The site on this recombinase family protein from Bacillaceae posed a problem of mixed chemistry. Its helices and loops placed aliphatic and aromatic side chains among lysines, arginines and glutamates, so a binder had to cover nonpolar surface while leaving nearby charges with a partner or access to water.

The target sequence was: MKNNRKVIGLYTRVSSGQKAQFGQGMEQKIGIRVAKELFGQDIDIKFYVDEGFGPKCNTERNQMLKDVKQCKLDAVITYCVSRISNTFSHALKVVKEIHYSNVRFISIIEGEYTPLKLNREFKILEVLAQLERKDHAERIKKGDCV

The starting design, a 64-residue minibinder that met the target with two helices, was: MTEEEKREALRDLEERTNGQISRLNYDISKTDDPEELEWLRDQIEEVKDKYDEYREMIKAAPNN

Predicted structure:
């Protein structure tokens, strides 16, 4: 039996301070519009909102990933991949975790993550992630690891 | 990265950036909301700043 309604996770991350509410509202407005374009008007949207970047600023992302693994979402939409993490390697790790949990990952700016046929946006992000990892490895080899 | 890989990556980055700016300009053409317009213009500046950052990362990549 089909339960009919898609459940779309909409992830936003805003800077802290006086513009946080403004930025959150705009990303949600655009995200709702895109979700309805992609999945139809009859959908459920779950909102996950984090503020700032740092080790304590990921509570809602972590809850969203838990919901992904529990098959509570059909897709995750975010404005751009950099909302997920401020490092390329970690952002792509999260994107891959979502995809391989049978949940579609869609960035409004970069498009949908489809690893068998990567678009140009994700190809560039993969390159940058590889450069990031090589830089980290060189720092460890030299004893610069923090 | 070989020099050929760098040239390809830089070309792909430029095309990506141009596409992102074109999408944002389309979104600007579809709204009269002053707050949405301000936010969209801020996003264009963010895209340009990220382009500069990514371009420098690729140019600085070690050969092989």

All structures, and the direction of every change in binding, came from computation and were not checked by experiment. Each variant was made from the best design up to that point, called the template, and was compared with it. Swaps always refer to binder residues.

## Variant 1: L13K/R23Q

The double swap L13K/R23Q was predicted to destabilize the complex severely. In the template, both positions lay on the first helix, with L13 against target I124 and R23 against target I109. The variant could not be placed reliably on the target, so its contacts were unknown. A charge beside I124 may have been costly, but the two swaps were not separated.

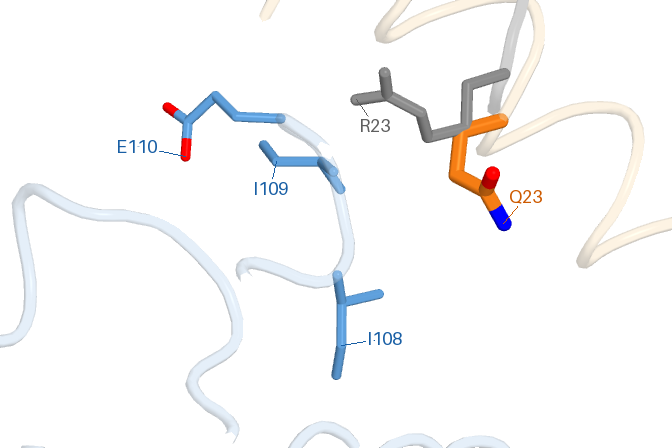
The R23Q swap near target I108, I109 and E110, with the old side chain in gray, the new one in orange and target residues in blue. These views use one predicted model apiece and draw its polar contacts as dashes; the text goes by what most predictions agree on, which may be fewer bonds.

## Variant 2: E35V/W39T

Predicted binding was much weaker with E35V/W39T. On the template's second helix, E35 touched target F22, and W39 spread over target F22, M26, E27, I30 and Y79. No dependable binding mode emerged for the variant. A small, polar threonine probably covered this patch poorly, although E35V may have contributed.

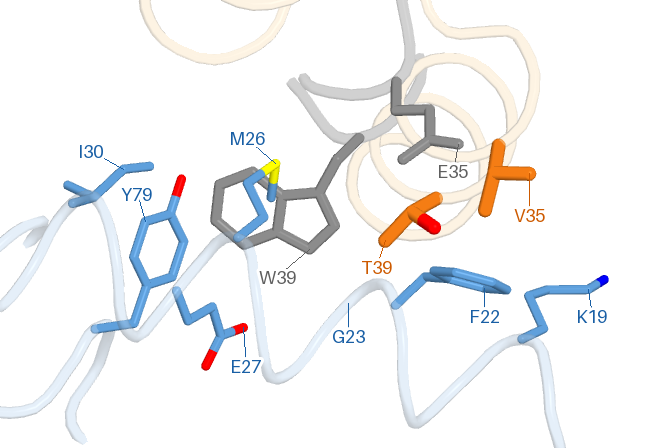
W39T and E35V, shown with target residues including F22, M26, I30 and Y79.

## Variant 3: W39I

W39I was predicted to leave binding essentially unchanged, and the template was kept. Isoleucine held on to target F22 and M26 and reached K19, but gave up E27, I30 and Y79. Binder L24 and D27 picked up contacts with target Y79 and I30, while salt bridges from binder D33 to target K29 and binder E36 to target R33 were lost. Tryptophan thus appeared replaceable by a smaller hydrophobic residue when other side chains shared the patch.

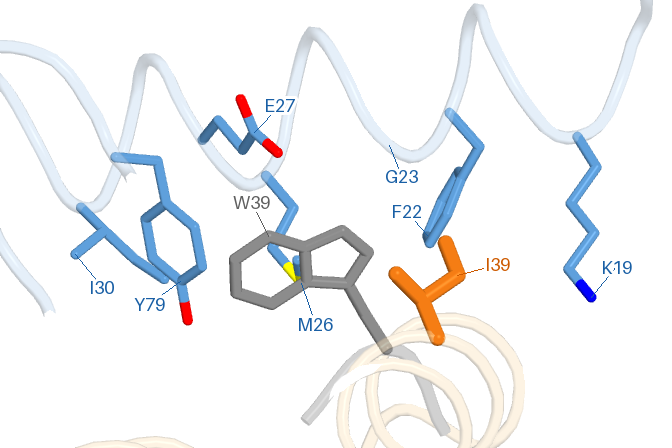
W39I beside target K19, F22, M26, I30 and Y79.

## Variant 4: L13K/Q20L

Combining L13K/Q20L was predicted to weaken binding. The binder shifted on the target, and K13 only grazed target I109 and E110, where leucine had rested on I124. L20 lay against target I109 as glutamine had. Binder E5 and E8 formed new salt bridges, but R16 lost its bridge to target E110, and R23 left I109 and approached the like charge of target R33. Losing a hydrophobic anchor at position 13 was one plausible cause of the shift.

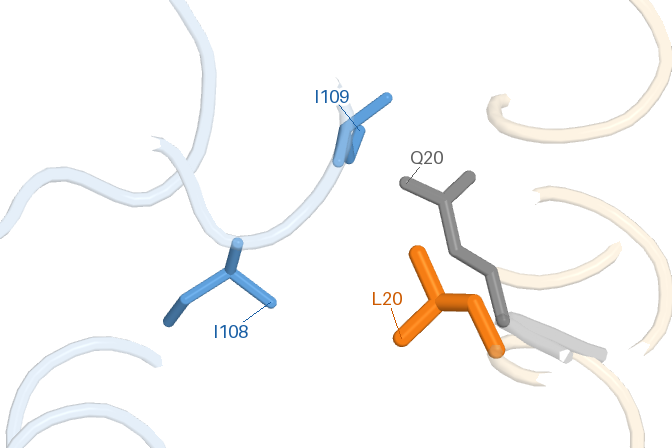
Q20L near target I108 and I109, with the old binder superimposed on the new pose.

## Variant 5: E15D/Q43Y

The complex was predicted to be less stable with E15D/Q43Y. Neither acid at position 15 made a lasting contact with the target. Y43 retained the glutamine's contact with target Y79 and added I109, but lacked its hydrogen bond to target R83. The bulk of tyrosine or the low helix propensity of aspartate could have been responsible, and the contacts did not settle which.

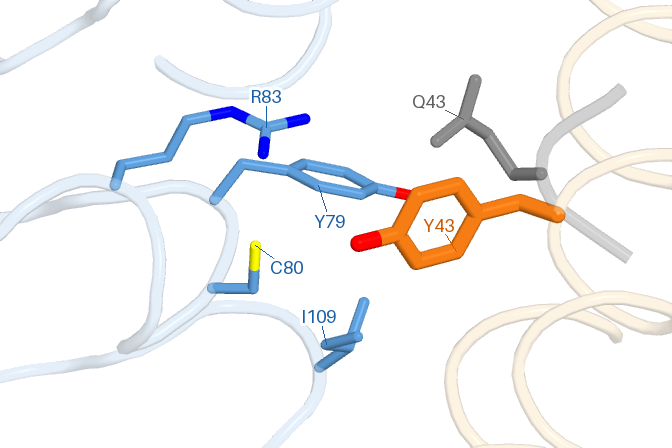
Q43Y among target Y79, C80, R83 and I109.

## Variant 6: E15W/R23Y

E15W/R23Y was predicted to weaken binding sharply. Binder E15 had no regular partner, whereas R23 had rested on target I109, and the variant gave no trustworthy structure for comparison. A rigid ring may have fitted the target loop less well than a flexible chain, but an effect of the tryptophan could not be excluded.

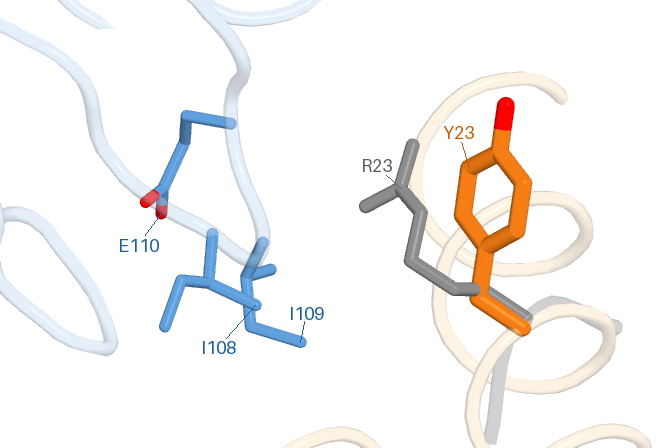
R23Y next to target I108, I109 and E110.

## Variant 7: Q20Y

The single swap Q20Y was predicted to destabilize the complex. Tyrosine touched target I109 just as glutamine had, but binder R23, a helical turn away, lost its own contact with that residue. The larger ring may have crowded its neighbor off the loop.

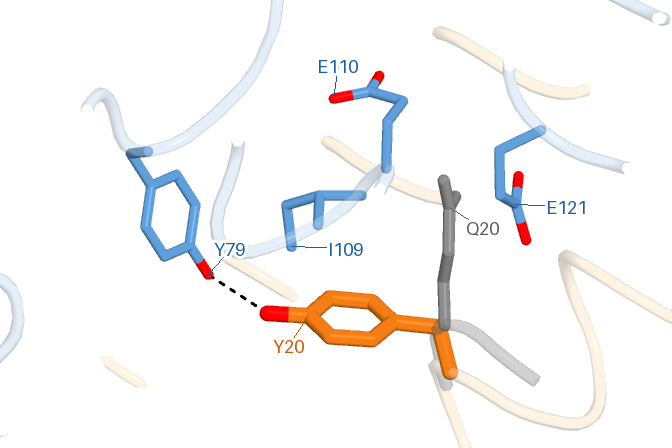
Q20Y with target Y79, I109, E110 and E121.

## Variant 8: Q20D

Q20D caused a large drop in predicted binding strength. Glutamine had lain against target I109, and with aspartate no reliable arrangement of the complex was found. The likely difficulty was a short, negatively charged side chain beside a hydrophobic residue and near the target's acidic E110 and E121, perhaps compounded by a less stable helix.

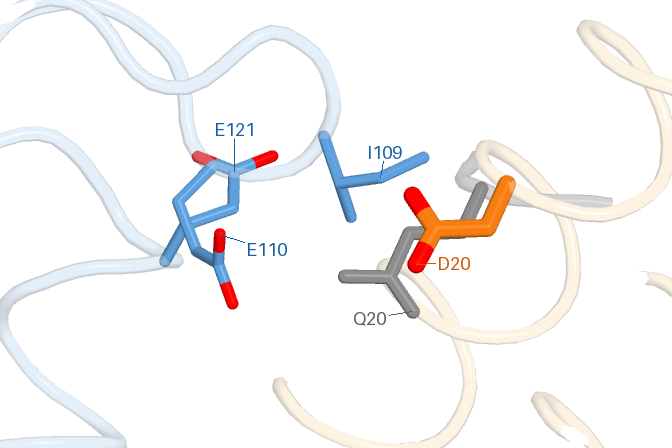
Q20D with target I109, E110 and E121.

## Variant 9: Q43V

Q43V was predicted neither to strengthen nor to weaken binding, and it was not carried forward. Valine stayed on target Y79 but could not hydrogen-bond to R83. Elsewhere, binder Q20 gained a hydrogen bond to target E121, while binder R23 and E36 lost contact with target I109 and M26, respectively. The bond to R83 therefore seemed dispensable, making its loss an unlikely sole explanation for variant 5.

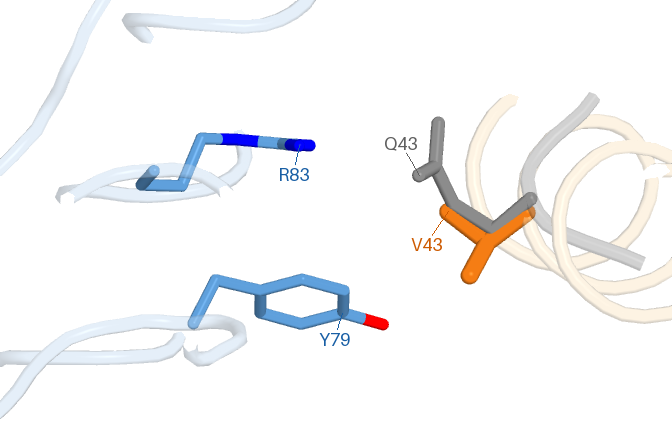
Q43V beside target Y79 and R83.

## Variant 10: D12Y

The predicted stability of the complex hardly moved with D12Y, so the template remained. Aspartate had touched target I124, whereas tyrosine lay across R120, E121, I124 and L125 and hydrogen-bonded to E121. The wider footprint brought no evident benefit, possibly because covering charged residues carried a desolvation cost.

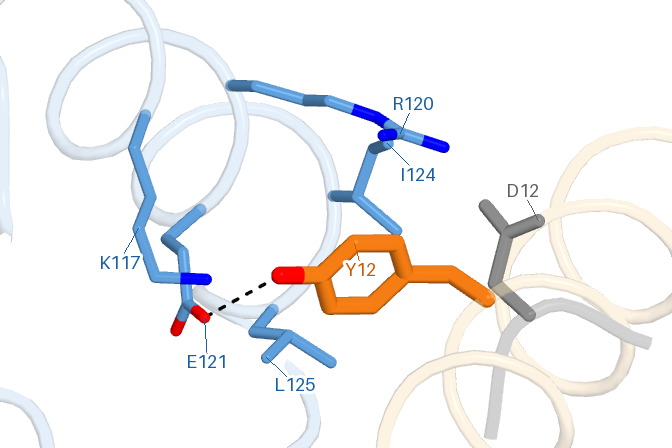
D12Y facing target R120, E121, I124 and L125.

## Variant 11: R23P

R23P was predicted to weaken binding. Proline did not maintain the arginine's contact with target I109. The salt bridges from binder D33 and E36 to the target's K29 and R33 patch also disappeared, although binder E38 gained one with target K19. Proline lacks a backbone amide hydrogen and may have distorted the first helix, which would account for such distant effects.

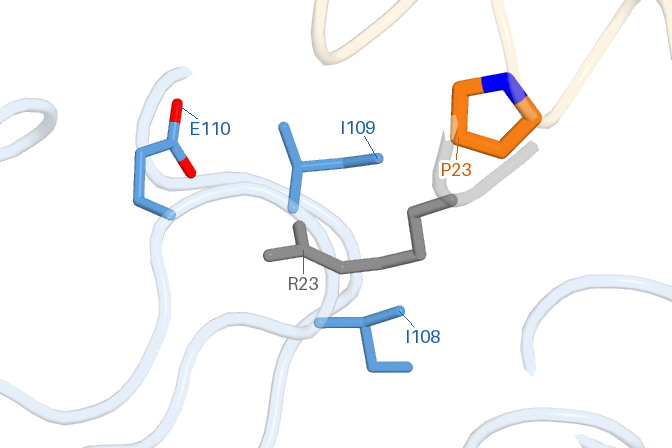
R23P near target I108, I109 and E110.

## Variant 12: R16W/A61L

R16W/A61L was predicted to stabilize the complex, and this variant became the template. R16 had formed a salt bridge with target E110. Tryptophan remained against E110 and also reached the hydrophobic target residues F88, L125 and L128. In the binder's C-terminal loop, L61 settled onto target L131, which alanine had only brushed, while binder I58 lost contact with target L128. Added nonpolar burial probably outweighed the lost salt bridge, though neither swap could be credited alone.

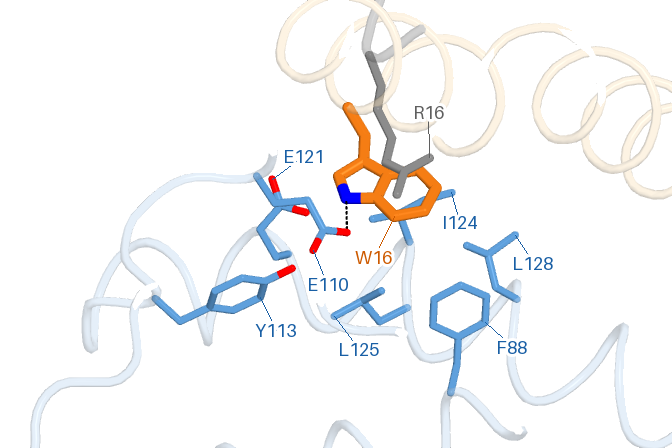
R16W among target residues including F88, E110, L125 and L128.

## Variant 13: L13R/R23K

With L13R/R23K, binding was predicted to be far weaker. In the template, L13 contacted target I124, and R23 contacted target I108 and I109. The variant had no well-defined position on the target. Since lysine preserved the charge at position 23, suspicion fell on position 13, where every positive residue had accompanied a predicted loss, albeit always alongside a second swap.

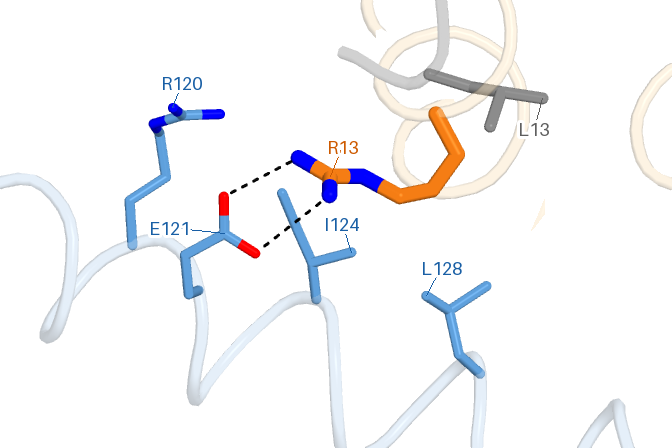
L13R with target R120, E121, I124 and L128.

## Variant 14: R23D/Y54H

R23D/Y54H was predicted to destabilize the complex greatly. Binder R23 had lain along target I108 and I109, and Y54 on the second helix had covered target F88 and L128. No credible model of the new contacts was obtained. Both swaps put smaller, polar groups opposite hydrophobic surface, and R23D also reversed a charge near target E110, so either could have done the damage.

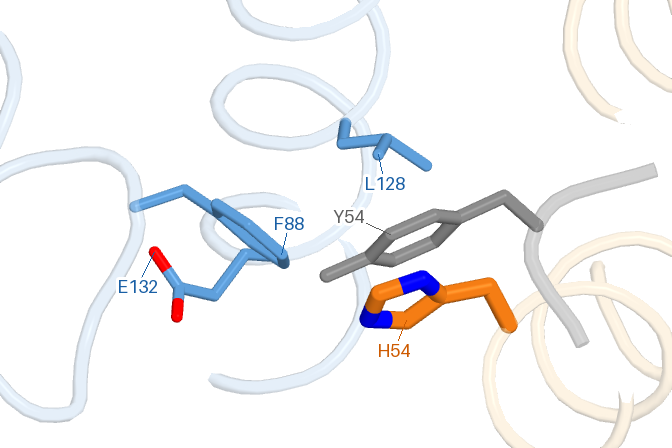
Y54H beside target F88, L128 and E132.

## Variant 15: D27H

D27H was predicted to strengthen binding and was taken into the template. Aspartate, late in the first helix, had only skimmed target I30 and I108, whereas histidine made firm contact with I30. Binder R23 extended onto target E110 and G111, although it also neared the positive K117, and binder L13 lost contact with target I124. Replacing a carboxylate with a largely neutral side chain probably suited this nonpolar spot.

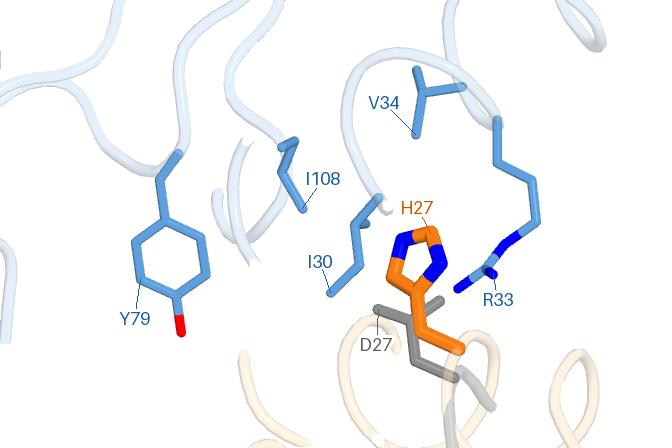
D27H near target I30, R33, V34, Y79 and I108.

## Variant 16: E15R/H27Q

The pair E15R/H27Q was predicted to stabilize the complex further, and both swaps were carried forward. Q27 kept the contact with target I30 and added a hydrogen bond to target R33. R15, replacing a glutamate with no stable partner, sat near the like charge of target R120. Even so, binder D12 formed a salt bridge with R120, L13 returned to target I124, and W16 hydrogen-bonded to target E110. Like-charge approaches of binder R23 to target K117 and binder E53 to target D135 also vanished. The gain may have come from the new bond at position 27, from these wider adjustments, or from both.

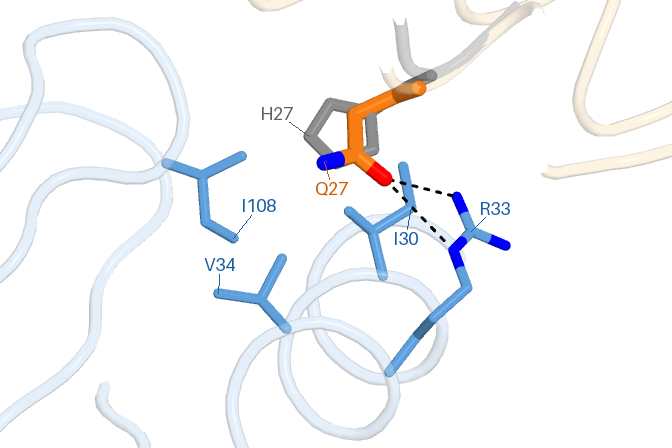
H27Q with target I30, R33, V34 and I108.

## Variant 17: R23M/Q27H

R23M/Q27H had no clear effect on predicted binding and was not adopted. Methionine covered target I109, E110 and G111 as arginine had, without the hydrogen bond to the I109 backbone or the salt bridge to E121. H27 stayed on target I30 and exchanged the bond to R33 for contact with I108 and a bond to its backbone. Binder W16 and Q20 gained hydrogen bonds, while D12 lost its bridge to target R120 and L13 left target I124. A long, flexible chain at position 23 may have mattered more than its charge, although compensation by H27 was possible.

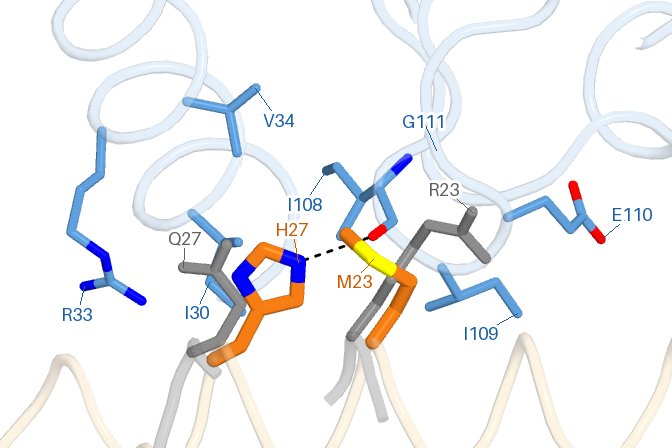
R23M and Q27H alongside target I30, R33 and the loop from I108 to G111.

## Variant 18: K30Q

The complex was predicted to be about as stable with K30Q, and the template stood. Glutamine leaned on target R33 as lysine had, while binder R23 lost its hydrogen bond to the backbone of target I109. Removing a positive charge beside R33 gave no net advantage, which suggested that the contact depended little on charge.

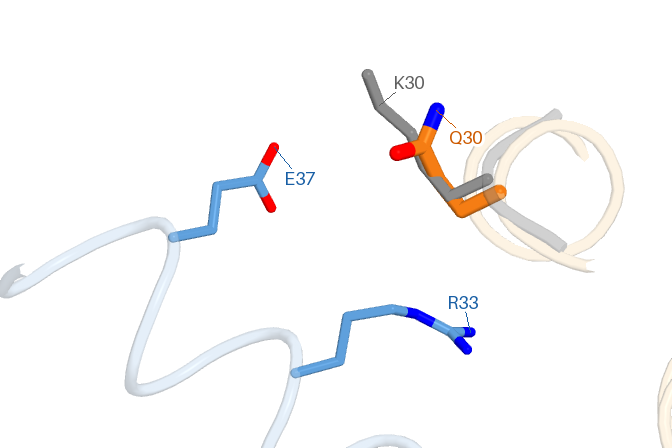
K30Q beside target R33 and E37.

## Variant 19: T31E

T31E left predicted binding at about the same strength and was not retained. Threonine, in the loop between the binder's helices, had scarcely reached target K29 and R33, whereas glutamate formed salt bridges with both. Binder L40 also gained target M26, but the links from binder D12, W16 and L24 to target R120, E110 and Y79, respectively, were lost or reduced. These losses may have offset the new bridges, which often contribute little when exposed to water.

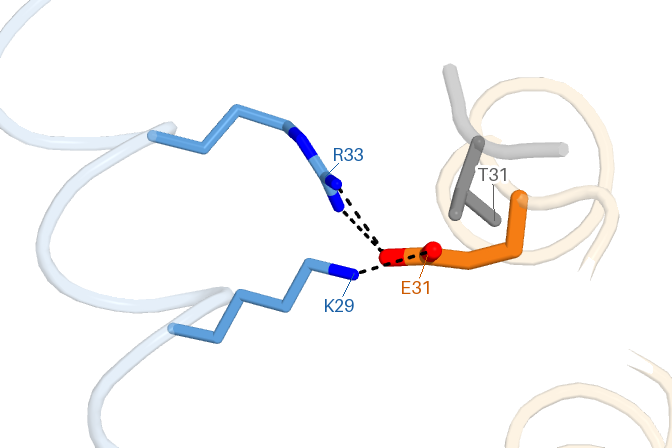
T31E with target K29 and R33.

## The resulting design

The best design overall was variant 16, which differed from the start by E15R/R16W/D27Q/A61L. It was predicted to bind much more strongly than the starting design, and its interface was modelled with confidence.

Its sequence was: MTEEEKREALRDLERWTNGQISRLNYQISKTDDPEELEWLRDQIEEVKDKYDEYREMIKALPNN

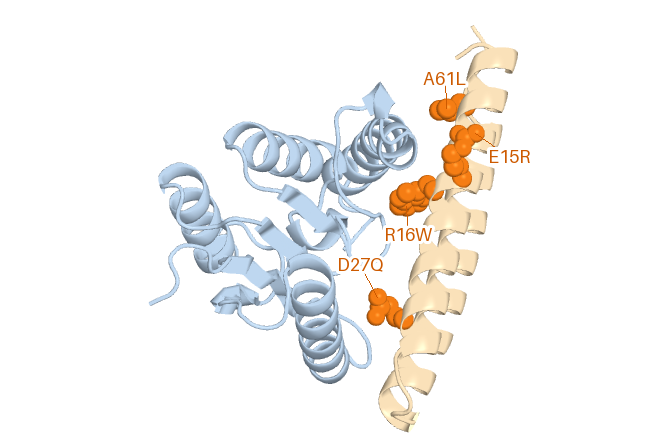
The whole final complex, with the target in pale blue, the binder in pale orange and side chains that differ from the start as orange spheres.

## What the predictions favored

The predictions favored hydrophobic coverage of the target helix bearing I124, L125, L128 and L131, supplied by binder L13, W16, Y54, M57 and L61. Of these, W16 and L61 helped as a pair. Opposite the target loop from I108 to G111, they favored glutamine at position 20 and a long side chain at 23, either arginine or, together with H27, methionine. Position 27 did better with histidine or glutamine against target I30 than with aspartate. The patch around target F22 and M26 accepted tryptophan or isoleucine at 39, and target Y79 accepted glutamine or valine at 43. Binder E8, D12, D33 and E36 paired with basic target residues around these patches.

The clearest things to avoid were aspartate or tyrosine at 20 and proline at 23. Paired swaps also argued, less directly, against a positive charge at 13, glutamine, tyrosine, lysine or aspartate at 23, threonine at 39, tyrosine at 43 and histidine at 54. Extra contacts from positions 12 and 31 brought no predicted gain. Overall, the models favored covering the target's nonpolar patches with well-fitting side chains over adding salt bridges at their edges.